# A two-helix minibinder against a Streptomyces carboxypeptidase regulatory-like domain

The target, from a Streptomyces carboxypeptidase regulatory-like domain-containing protein: MADEIGAEALIIRGRVRDSLGVALPRAVVTLSGAGGGRHLVKTRSAEDGGFTVIAPTHGEYLLAAFSPQLGSQSVAVRLDGRPVEVEFHIDVPGVPGVVPET

The starting design, a 92-residue minibinder: SEIERIIRRFLRRHRALVLRFAPIFDGLYDEFMRELREEAAREGLPADDLLSVEEFFRRLREFIAKAQRAFLREADRLRKEAERAIERVLRQ

The site is a face of β-strands bordered by loops. On the strands, target Val28, Thr30 and Phe66 offer a largely nonpolar surface, with the basic Arg26, Lys42 and Arg44 alongside. The target's loops contribute Leu20 and Val22, Gly37 to His39, and Pro68 and Gln69. The binder lays two helices and their connecting loop across this surface.

All structures and effects here are model predictions, untested by experiment. Each variant is built on, and compared with, the best design so far, called the working design.

## Helix 2 at the target's Pro68–Gln69 loop

Q68Y replaces binder Gln68, which hydrogen-bonds to the backbone of target Pro68 and Gln69 and rests against Gln69. The substitution seems to diminish predicted affinity. The model cannot place this variant reliably, but a rigid aromatic ring is probably a poor stand-in for an amide that meets the target's main chain.

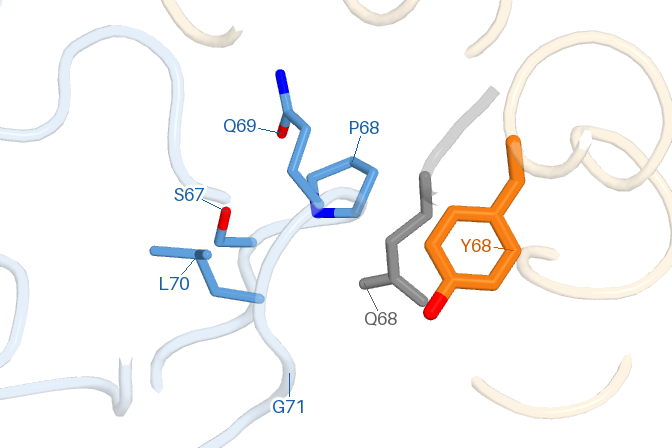
Q68Y beside target Pro68, Gln69 and Leu70, with the old side chain gray, the new one orange and target residues blue. The close-ups each come from a single predicted structure, whose polar contacts are dashed; only those that persist from model to model count as bonds in the text.

Q68N shortens the same binder glutamine by one methylene. Per the model, it probably does not alter affinity. Asparagine makes both backbone hydrogen bonds, though it no longer lies against target Gln69. Taken with the tyrosine, this suggests that the amide matters more than its exact reach. The working design keeps Gln68.

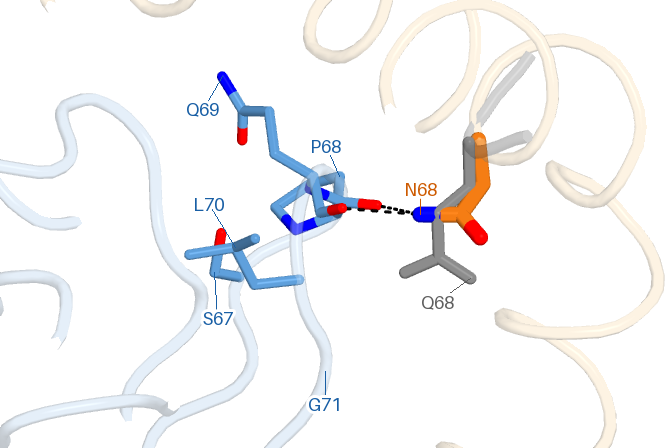
Q68N with target residues Ser67 to Gly71.

## The connecting loop and helix 1

L51K puts a charge in the binder's loop, where Leu51 only grazes target Arg38. The result is a far weaker predicted binder than the working design, with no dependable bound structure. So marginal a contact does not explain the loss. Lysine may be repelled by the arginine, or leucine may help the binder hold its shape.

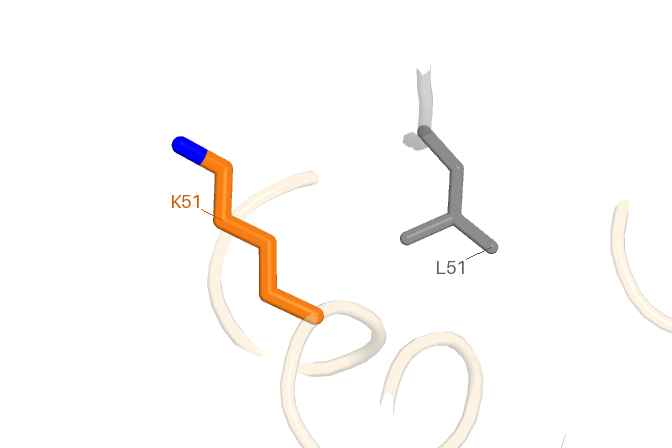
L51K laid onto the earlier design's pose, with no target residue close enough to draw.

H14L changes binder His14, which hydrogen-bonds to target Asp18 and leans on Leu20 and Val22. The bottom line is poorer predicted binding. No trustworthy pose emerges, so I can only infer the cause: leucine might suit the two nonpolar neighbours, but it offers the aspartate no partner.

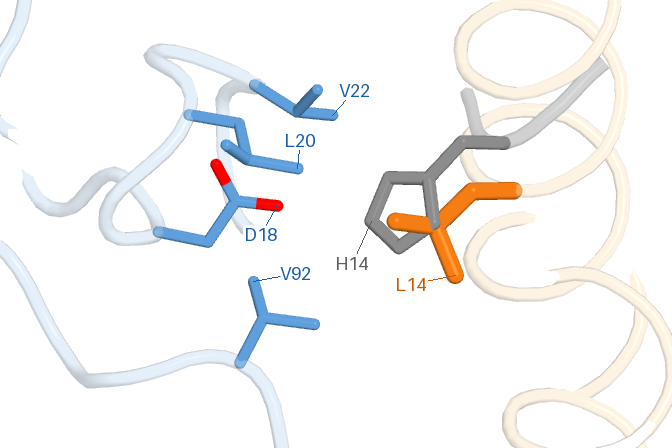
H14L among target Asp18, Leu20, Val22 and Val92.

## The strand face

R61A trims binder Arg61, which lies against target Phe66. Modelled binding improves, and this becomes the working design. Alanine still touches Phe66, while contacts shift around it: binder Asp48, Val53 and Phe57 pick up target His39, Thr30 and Ala65, respectively, and binder Phe56 leaves His39. Removing a long, charged side chain may let helix 2 settle better onto the strands.

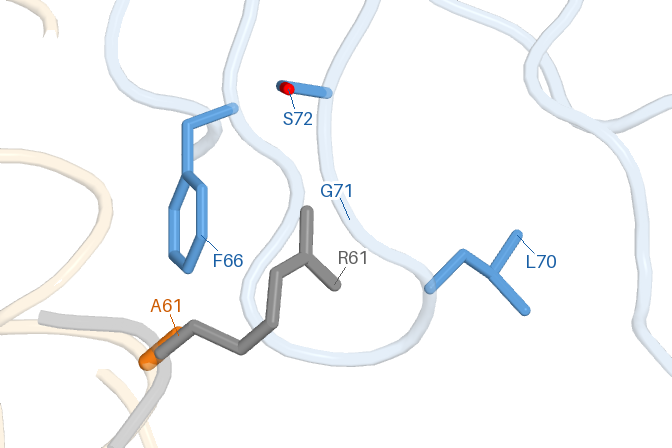
R61A near target Phe66, Leu70, Gly71 and Ser72.

E38R and F56E come together. Binder Glu38 has no persistent target contact, and Phe56 now rests against target Lys42. The pair seems to enhance predicted affinity, and both are carried forward. The new binder Arg38 finds no steady partner either, but Glu56 forms a salt bridge with Lys42, which also gains a hydrogen bond from binder Tyr29. Charge pairing is the likelier explanation, though neither substitution is tested alone.

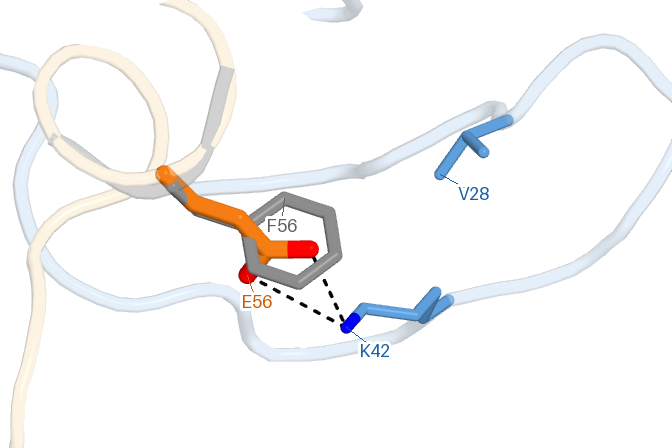
F56E with target Val28 and Lys42.

## The middle of helix 1

A22T enlarges binder Ala22, which just brushes target Pro25, Arg26 and Gln69. Per the model, it probably boosts affinity, and it joins the working design. Threonine fits against Pro25 and Arg26 and hydrogen-bonds to Gln69. Having both a methyl and a hydroxyl, it appears well suited to a small gap with mixed polar and nonpolar walls.

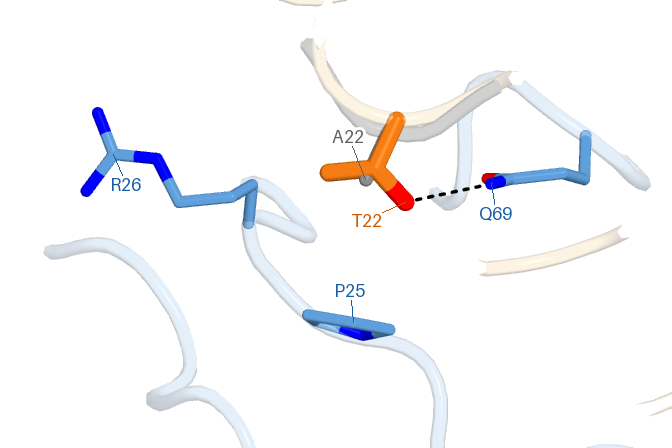
A22T beside target Pro25, Arg26 and Gln69.

## Along helix 2

E83D shortens binder Glu83, which scarcely reaches target Gly94. The variant is predicted to bind comparably to the working design and is not kept. Aspartate makes no lasting contact, so the length of this peripheral acid probably matters little.

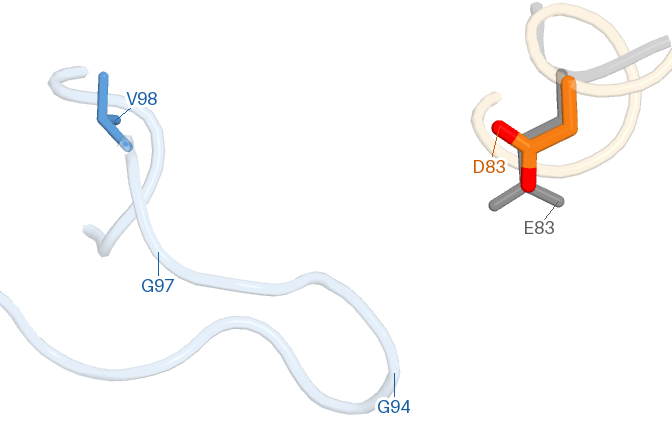
E83D near target Gly94, Gly97 and Val98.

F57V replaces binder Phe57, whose ring now spans target Val28, Thr30, Ala64, Phe66 and Ser72. The computed verdict is poorer binding. Valine reaches only Phe66. It is still hydrophobic, but presumably too short to cover the strand face, and its β-branching is less favourable in a helix.

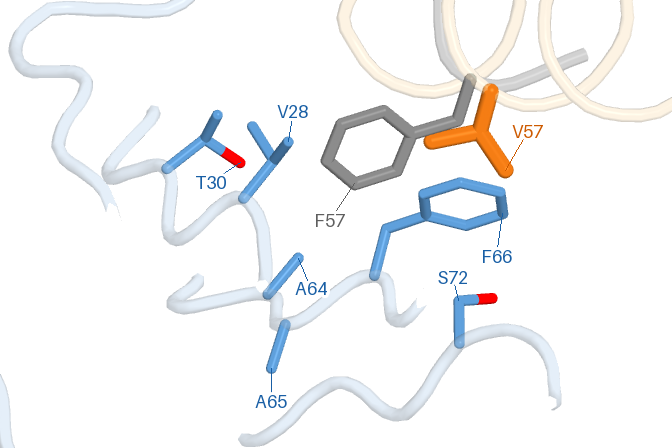
F57V over target Val28, Thr30, Ala64, Phe66 and Ser72.

I86Y alters binder Ile86, near the end of helix 2 and without a steady target contact in the working design. Predicted binding holds steady. Tyrosine does not engage the target either, which likely explains the indifference, and isoleucine stays.

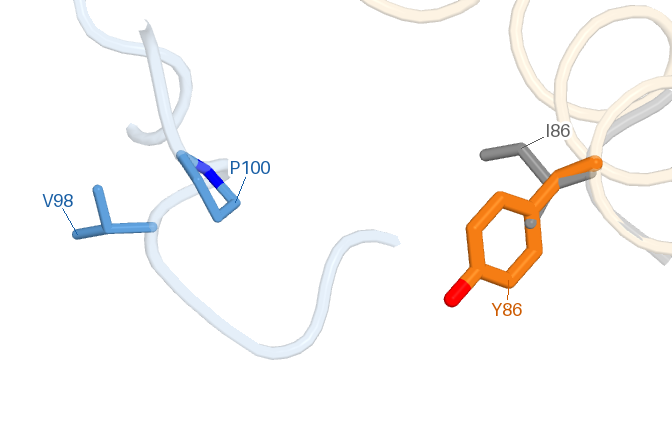
I86Y with target Val98 and Pro100.

## Both helices against the target's loops

F25I swaps out binder Phe25, which lies across target Pro68 and Gln69. In the model, this seems to diminish affinity. Isoleucine keeps the proline contact but loses the glutamine. A broad, flat ring can apparently cover both loop residues where a compact branched chain cannot.

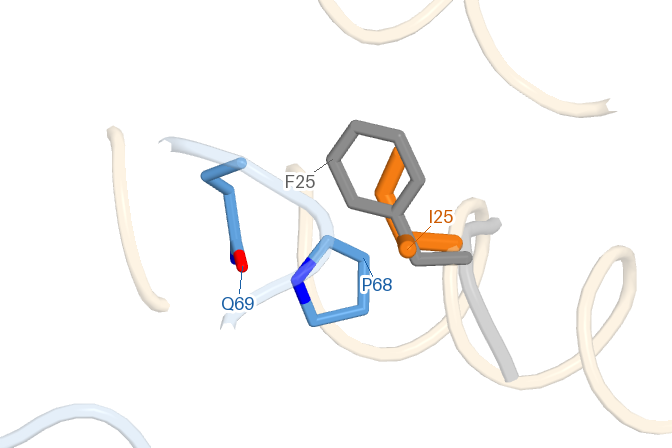
F25I beside target Pro68 and Gln69.

H14Y and F21Y introduce two tyrosines. Binder His14 hydrogen-bonds to target Asp18 and now touches Leu20, Val22 and Val92, while binder Phe21 skims target Gln69. According to the model, the pair probably leaves affinity unchanged, and neither is kept. Tyr14 retains the hydrogen bond and the Leu20 and Val22 contacts, though not Val92, and Tyr21 stays marginal. Set beside H14L, this suggests that position 14 needs a polar group for Asp18, although the two substitutions could mask each other.

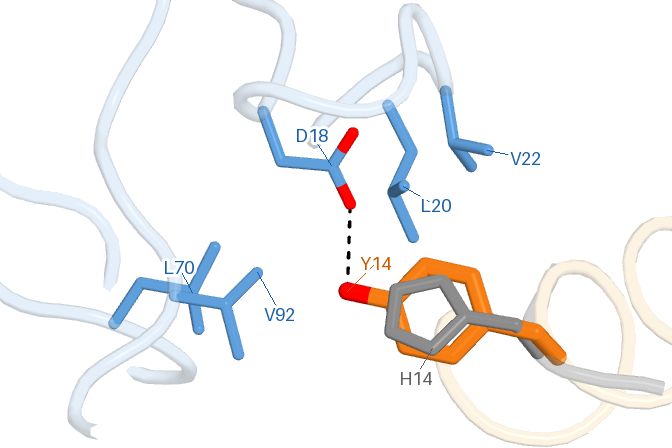
H14Y among target Asp18, Leu20, Val22 and Val92.

A82F adds a large ring at binder Ala82, which has no regular contact with the target. This gives a predicted binder on a par with the working design, which keeps alanine. The phenylalanine finds no stable partner, so its extra nonpolar surface presumably goes unused.

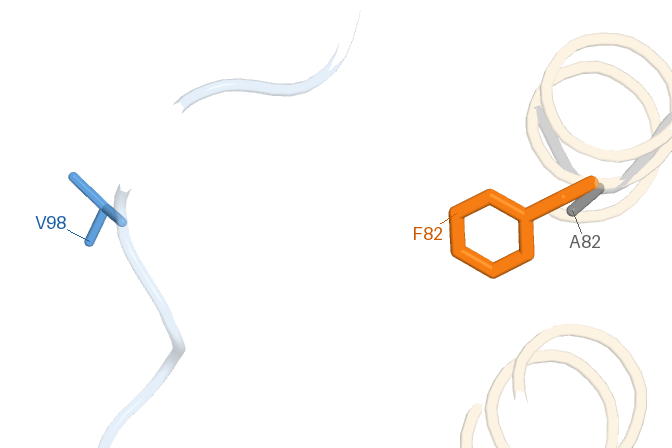
A82F with target Val98.

L11V shortens binder Leu11, which now sits against target Leu20. On balance, computed binding is unaffected, and the variant is set aside. Valine gives up Leu20 and only grazes target Val22. The lost contact may be dispensable because binder Phe10 and His14 also cover Leu20.

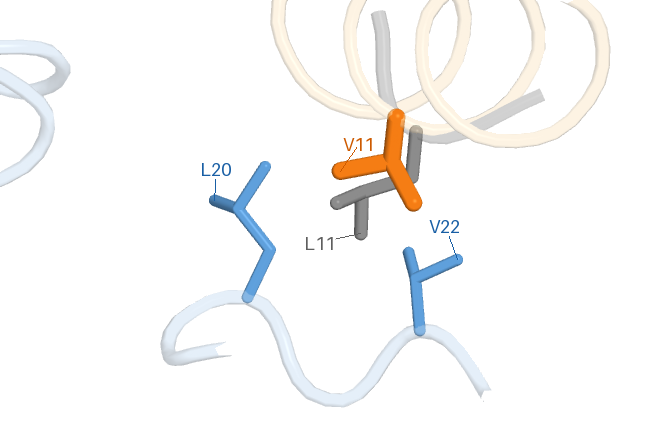
L11V near target Leu20 and Val22.

## Around target Pro25 and Arg38

T22A and D49E change two separate regions. Binder Thr22 contacts target Pro25 and Arg26 and hydrogen-bonds to Gln69, while binder Asp49 makes a backbone hydrogen bond to target Arg38. Predicted binding deteriorates sharply. Ala22 hardly reaches its three neighbours, whereas Glu49 keeps the hydrogen bond and also rests on Arg38. Elsewhere, binder His14, Asp48 and Arg79 lose target Val92, His39 and Gly94, respectively. The earlier A22T result implies that losing threonine contributes, but the loop substitution may add to the cost.

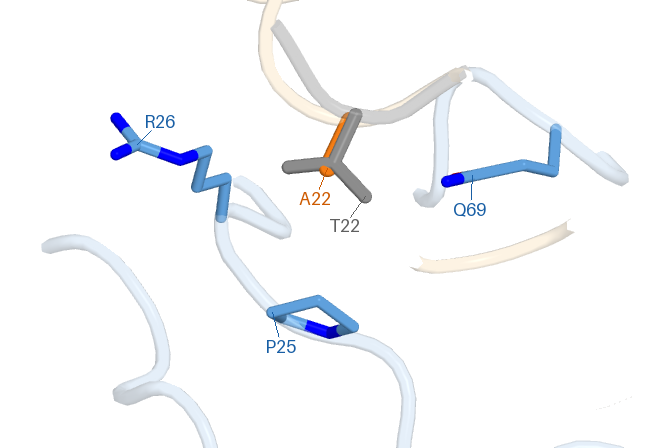
T22A beside target Pro25, Arg26 and Gln69.

V18E and E83R add one charge and reverse another. Binder Val18 nestles against target Leu24 and has a backbone hydrogen bond to Gln69, while binder Glu83 lightly touches target Gly94. Together they seem to diminish predicted affinity greatly. Glu18 loses both interactions and merely brushes target Val22, and Arg83 has no steady partner. Binder His14 also comes away from target Asp18, Leu20 and Val22. I suspect that a carboxylate in this nonpolar spot dislodges that stretch of helix 1, but a contribution from E83R cannot be excluded.

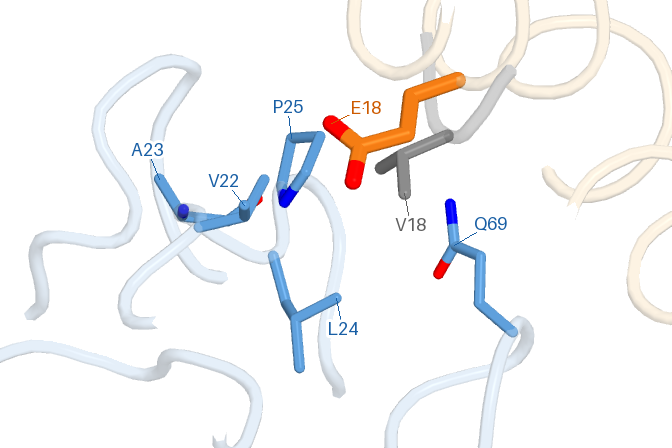
V18E among target Val22, Leu24, Pro25 and Gln69.

## Helix 2 over target Phe66

F57M puts a flexible chain in place of binder Phe57, the ring covering target Val28, Thr30, Ala64, Phe66 and Ser72. Per the model, it probably lowers affinity. Methionine holds on to Ala64 and Phe66 only. As with valine, hydrophobicity alone appears insufficient, and the breadth of the ring is likely what suits this surface.

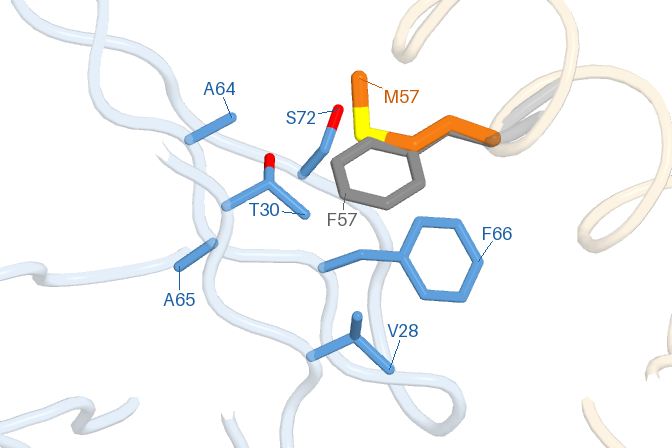
F57M over target Val28, Thr30, Ala64, Phe66 and Ser72.

## The whole interface

The best design of the series carries A22T, E38R, F56E and R61A. It is predicted to bind far better than the starting design, and its interface is modelled with confidence.

Its sequence: SEIERIIRRFLRRHRALVLRFTPIFDGLYDEFMRELRREAAREGLPADDLLSVEEEFRRLAEFIAKAQRAFLREADRLRKEAERAIERVLRQ

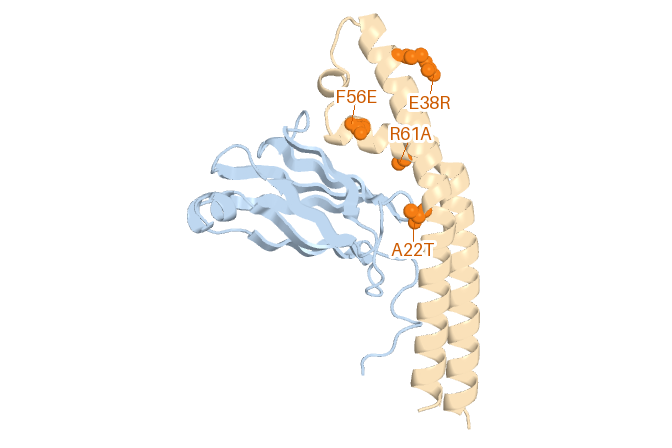
The final complex, with the target pale blue, the binder pale orange and side chains that differ from the start as orange spheres.

On the strand face, the predictions favour a broad aromatic ring at binder position 57 and a small side chain at 61, both next to target Phe66. Along the target's basic edge they favour acids: binder Asp26 pairs with target Arg26 and Arg44, and binder Glu56 with target Lys42, though the first is never varied and the second arrives only with E38R.

Around target Pro68 and Gln69, the preferred binder residues are phenylalanine at 25, threonine at 22 and an amide at 68. Binder position 14 appears to want a ring that can hydrogen-bond to target Asp18, and position 18 probably a nonpolar side chain against target Leu24.

The predictions argue against swapping the binder's rings at 25 and 57 for nonaromatic chains, and against leucine at 14, lysine at 51, tyrosine at 68 and probably glutamate at 18. Single substitutions at binder positions 11, 82, 83 and 86 make little difference. What the model rewards is a close fit over the strands, with polar partners for the target's charged side chains and exposed loop backbone.